Side-chain edits in a nanobody against a Collinsella plasmid stabilization protein

The nanobody covered a surface of the Collinsella plasmid stabilization protein formed by an N-terminal strand and the helices that follow it, where hydrophobic side chains lie among acidic ones. All structures and binding changes described here were computed, and none was measured.

Target sequence: MAYRVYFANSVLDFIDEHVTSERVFERIEAYRELLESYPYLGAAYDPEYAAAQPPIPCRRLPIPDTPFTMYYAVDDEAQAVNVFYLDFSAANPRYRFRYLD

Starting nanobody: QVQLVESGGGLVQAGGSLRLSCTASGRTLSDFVMAWFRQAPGKERDRVSAILAKYSLEWYHDSVKGRFTISRDNAKNTVYLQMNSLKPEDTAVYYCAARPLGRRRSSDDYDYWGQGTQVTVSS

Backbone model:
């Protein structure tokens, strides 16, 4: 069954501020659609990574051909994917997870 | 230069469903972040759901997640709010709002607003 993909308000704000090309919007939409069928597509975020601790257990998905990485949690009971963070893939990890809802 | 017109409000029993529509004129919805807000008597106006209309990237307030669905129909230049499993606390005036893409804004800083449509959920 397909999962429902939700975006945090801070992620929509990030997209509104930083995504300026239709090509990148289309890539983000394509990966939103993939997560409906393949919620575990991204790699599990290493919970021992000291430089950047996520607020919840999550998965990390660099979006191909864009400068962005998507961070999301899977809720199997609700059949939901919650995209709670989006940032530049090259961003300094020390600032990761600073813009949350 | 953008006009928004809501419809679909009404009176419904708890557990029922309604679909709100918001039709835009003047410009295409794909230029905007579209949102539904609601305001109950004596309360502040709260954002219920939002969509980056071109790509169906959707946000929901936790109180409606799983019950409400925002969507759009580009051919009709219309955004919808499908409201299922309605509760008396969903009673409010619902407003459609739009802001242009391309600038970071606060969650309630929208440029264009509809007139509002009343939703009343009886127990």

Residues were numbered sequentially along each chain, not by an antibody scheme. At the start, the binder's CDR2 lay over target F7, L12, I15 and F25, and its CDR3 reached target D13, D16 and E17. Binder framework residues met target R4, Y6, N9 and N82. Each variant was made from the best design so far, initially the starting nanobody, and compared with it.

The first variant combined L57R in CDR2 with S107T in CDR3. Binder L57 had rested against target F7 and R32, while S107 only grazed target N9. The pair was predicted to impair binding and was dropped. The variant could not be placed reliably on the target. A charge beside hydrophobic residues may have been costly, but the edits were not tested separately.

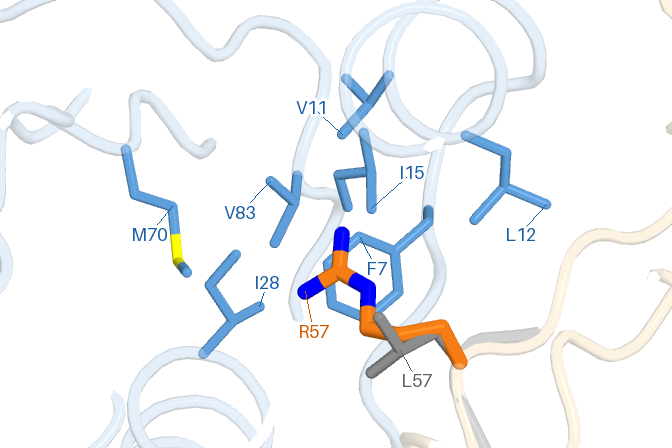
L57R laid onto the earlier design's pose near target F7, L12, I15 and I28, with the old side chain gray, the new one orange and target residues blue. Only one of the repeated predictions is pictured each time, with dashes for its possible hydrogen bonds; only those that persist from model to model count as bonds in the text.

Next came S56T in CDR2 and L101R in CDR3. Binder S56 had made marginal contact with target E29 and R32, as had L101 with target D16. Together the edits were expected to help, and both were kept. T56 hydrogen-bonded to E29 and R32, and R101 formed a salt bridge with target E22, although binder R99 lost its bridge to D16. Either edit could have supplied the gain.

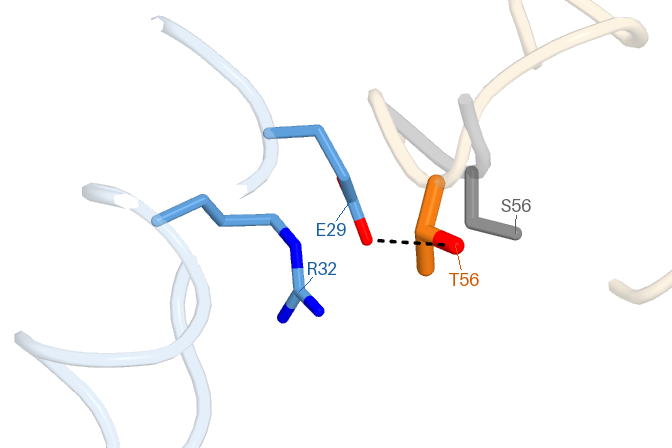
S56T beside target E29 and R32.

L57F replaced a binder leucine that now contacted target F7 and I15. It was predicted to improve binding greatly and was carried forward. F57 kept both contacts and also reached target F25, I28 and E29. The larger ring probably filled a mostly hydrophobic space that leucine had left partly empty.

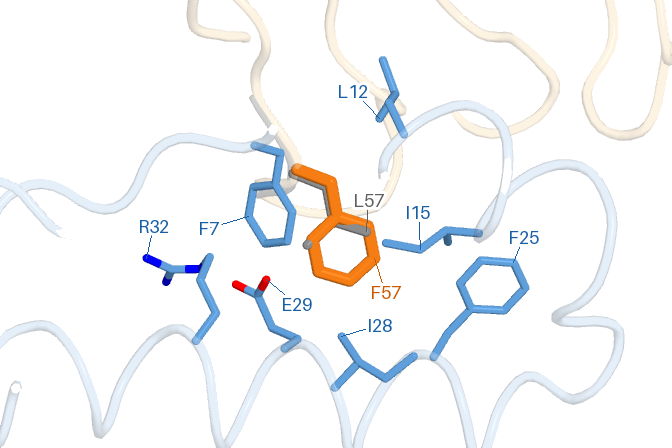
L57F among target F7, L12, I15, F25, I28, E29 and R32.

K54R in CDR2 was paired with R103I in CDR3. Binder K54 had formed a salt bridge with target E22, and R103 had scarcely met target D16. This combination was expected to hurt and was set aside. R54 kept the bridge and I103 remained peripheral, so the contacts did not explain the decline.

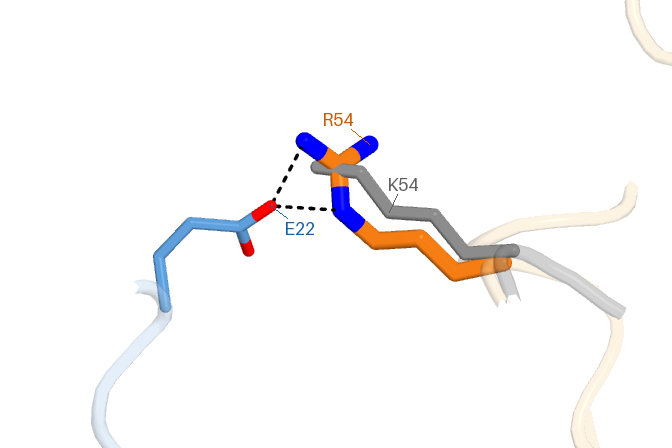
K54R beside target E22.

Another variant carried T56H and E58L, both in CDR2. Binder T56 had hydrogen-bonded to target E29 and leaned on R32; E58 had a salt bridge to target R4 and a backbone hydrogen bond to F7. The model predicted severely impaired binding, and neither edit was retained. H56 preserved the threonine's contacts and L58 kept the backbone bond, but the salt bridge vanished, as did the hydrogen bond from binder Y60 to R4. Losses around R4 were a plausible cause, though a cost from histidine could not be excluded.

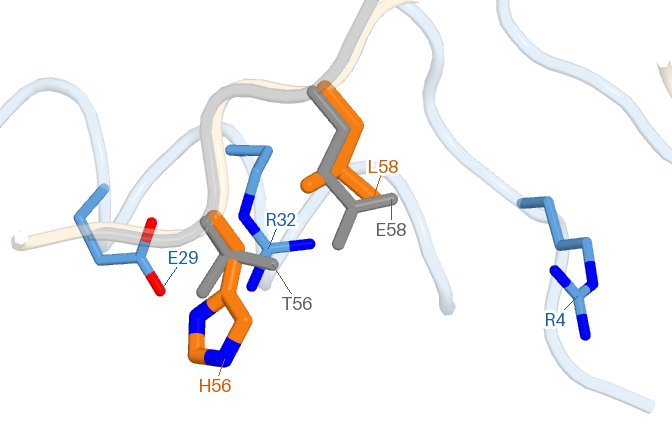
T56H and E58L with target R4, E29 and R32.

F57G changed the binder residue that touched target F7, I15, F25, I28 and E29. It was expected to hurt badly and was discarded. No dependable binding position emerged. Glycine presumably left the hydrophobic space unfilled and may also have loosened the loop.

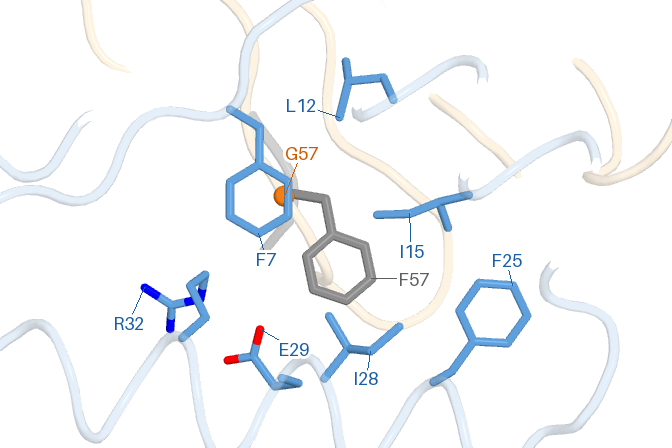
F57G among target F7, L12, I15, F25, I28, E29 and R32.

E58R reversed the charge of the binder glutamate paired with target R4. Binding was predicted to be impaired, so E58 stayed. R58 kept the backbone bond to target F7 but lost the salt bridge and sat near the like charge of target R32. Binder Y60 again lost its bond to R4, and T56 lost some of its contacts. An acid appeared to suit this position between target arginines.

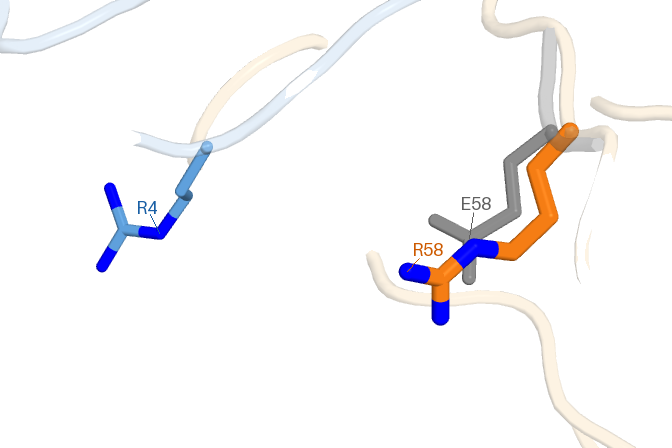
E58R beside target R4.

R99H altered a binder CDR3 residue that only brushed target D13 and D16. The edit was expected to hurt and was not adopted. H99 retained just a faint contact with D16. Arginine may have offered longer-range attraction to this acidic patch, which a mostly neutral histidine would lack.

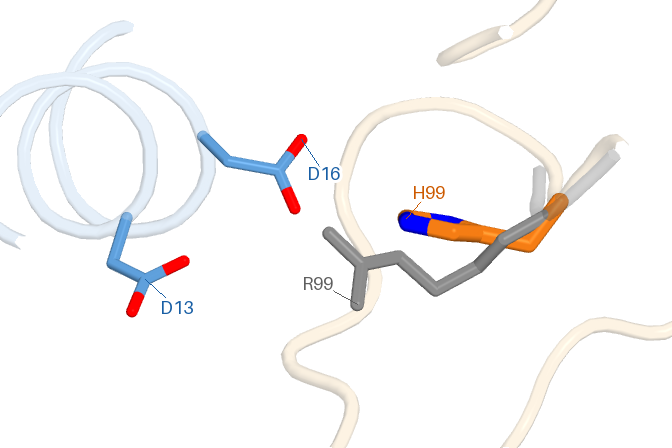
R99H near target D13 and D16.

In CDR1, V33N replaced a binder valine at the edge of contact with target D16. The prediction was for improved binding, and this became the best design so far. N33 hydrogen-bonded to D16, and binder L52 gained contact with target L12 and I15, though F57 no longer touched target F25. Better reach toward the target helix may have accounted for the gain.

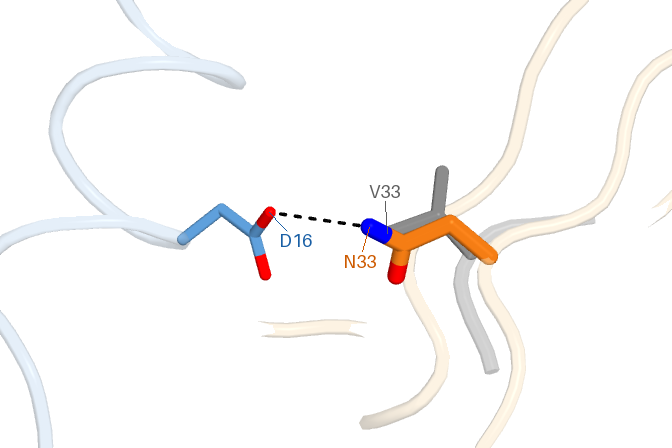
V33N beside target D16.

L52H in CDR2 was tested with R104Y in CDR3. Binder L52 had lain against target L12, I15 and D16, while R104 touched target D13 and formed a salt bridge with E17. Predicted to impair binding, the pair was rejected. H52 gained a hydrogen bond to D16 and contact with target F25 but left L12, as did binder W59. Y104 still touched E17 but could not form the bridge. Lost hydrophobic contact, lost charge pairing or both could have been responsible.

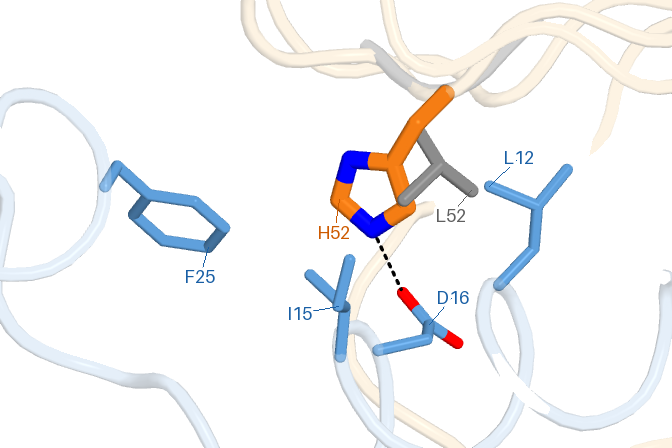
L52H among target L12, I15, D16 and F25.

L52I changed the shape of the same binder leucine, against target L12, I15 and D16. It was expected to hurt, and leucine was retained. I52 kept L12 and I15 but lost D16. Nearby, binder K54 left target F25 and Y55 lost its hydrogen bond to target E26. Branching closer to the backbone may have disturbed the fit of CDR2.

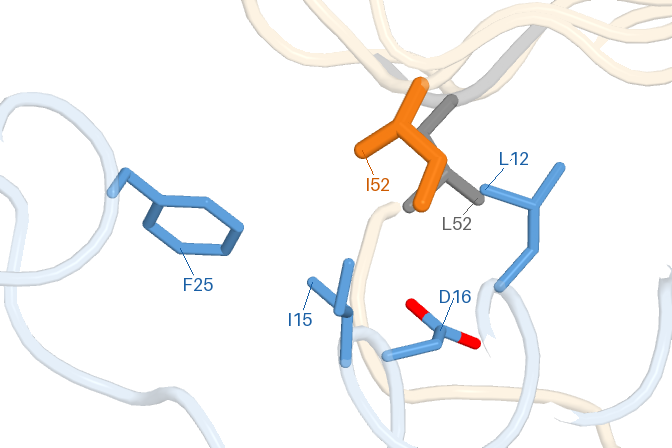
L52I among target L12, I15, D16 and F25.

F57L restored the starting residue where the binder's ring now met target F7, I15, I28 and E29. A large impairment of binding was predicted, and F57 remained. Leucine touched target F7, L12, I15 and F25 but not I28 or E29, and binder Y55 lost its hydrogen bonds to target E22 and E26. Hydrophobic character alone seemed insufficient without the ring's size and shape.

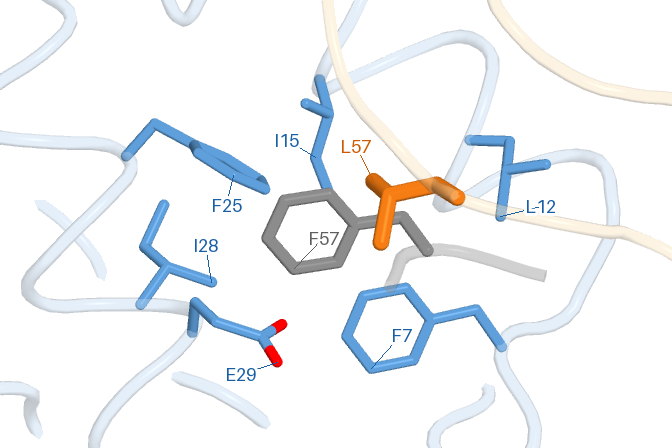
F57L among target F7, L12, I15, F25, I28 and E29.

R103Y exchanged a binder CDR3 arginine that had little contact with target D16. Predicted binding was essentially unchanged, and the edit was not carried forward. Y103 was equally remote, suggesting that this side chain contributed little.

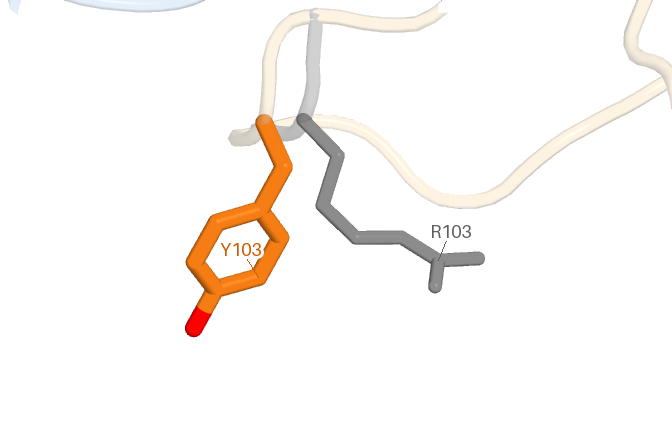
R103Y, with no target residue close enough to be drawn.

N33M replaced the binder asparagine hydrogen-bonded to target D16. It was expected neither to help nor to hurt, so N33 stayed. M33 lay against target L12 and D16, and binder R99 gained salt bridges to target D13 and D16, while K54 and Y55 lost some contact. The hydrogen bond therefore appeared replaceable by other interactions.

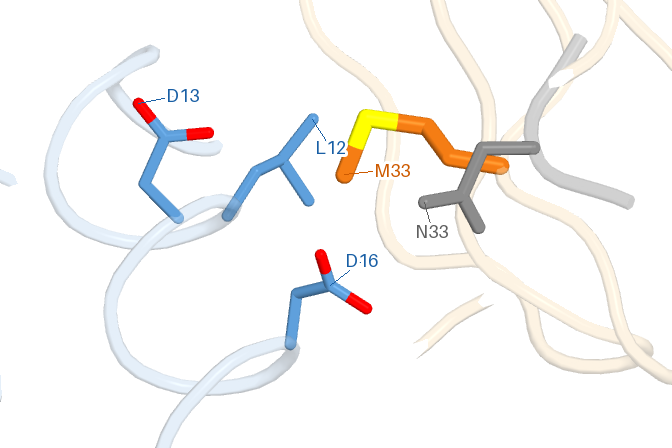
N33M near target L12, D13 and D16.

Y55D changed a binder CDR2 tyrosine that hydrogen-bonded to target E22 and E26 and also lay across F25 and E29. The edit was expected to hurt considerably and was dropped. D55 made no persistent contact with the target. It lacked the ring and was probably repelled by the surrounding glutamates.

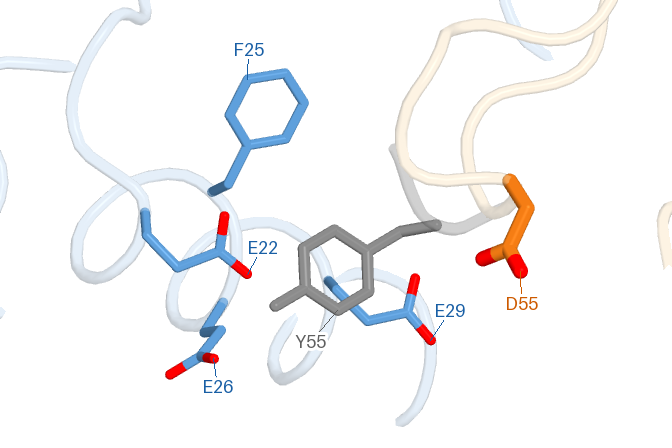
Y55D near target E22, F25, E26 and E29.

Y55N put a neutral amide in place of the same binder tyrosine, spanning target E22, F25, E26 and E29. It too was predicted to impair binding sharply and was not kept. N55 touched only F25, and binder K54 lost its salt bridge to E22. Because a neutral residue also fared so poorly, the missing tyrosine probably explained more than charge repulsion did.

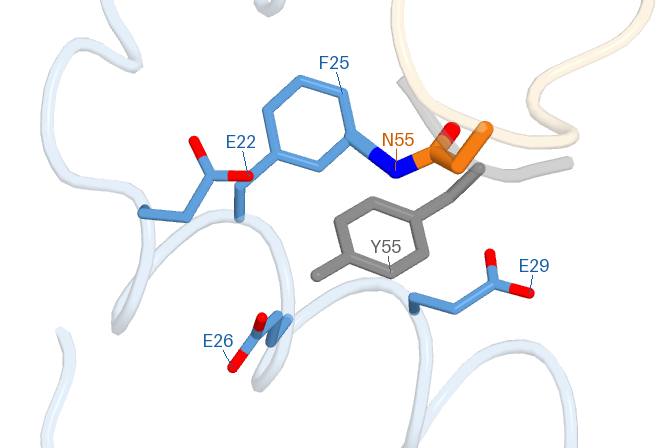
Y55N near target E22, F25, E26 and E29.

The best design overall carried V33N, S56T, L57F and L101R. It was predicted to bind far better than the starting nanobody, with a confidently modelled interface.

Final nanobody: QVQLVESGGGLVQAGGSLRLSCTASGRTLSDFNMAWFRQAPGKERDRVSAILAKYTFEWYHDSVKGRFTISRDNAKNTVYLQMNSLKPEDTAVYYCAARPRGRRRSSDDYDYWGQGTQVTVSS

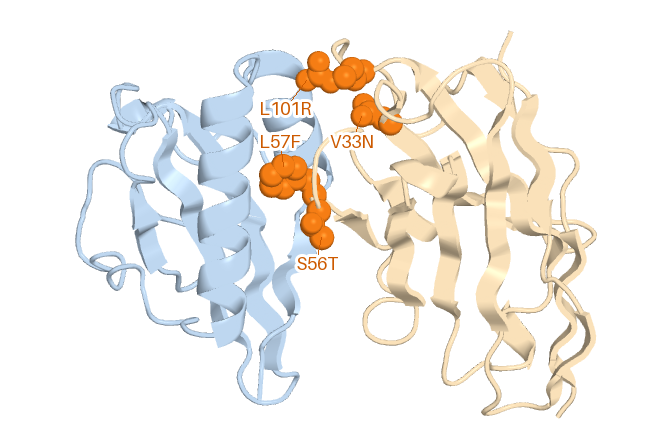
The final complex, with the target pale blue, the binder pale orange and the side chains that differ from the start shown as orange spheres.

The predictions favored an interface centered on two aromatic residues in the binder's CDR2: phenylalanine at 57, against target F7, I15 and I28, and tyrosine at 55, across target F25 and bonded to E22 and E26. Leucine was preferred at binder 52, over target L12 and I15. Glutamate was preferred at binder 58, near target R4, although its salt bridge was absent from the final model. Binder W59, Y60 and other framework contacts along the target strand were never edited.

Around this core, the predictions favored asparagine or methionine at binder 33, facing target D16, and arginine at 99, near target D13 and D16. T56 and R101 were supported only as a pair. Binder K54 and R104 matched target E22 and E17 in charge but were never changed alone, and position 103 tolerated tyrosine. The changes to avoid were smaller side chains at binder 55 or 57, isoleucine at 52, a positive charge at 58 and histidine at 99.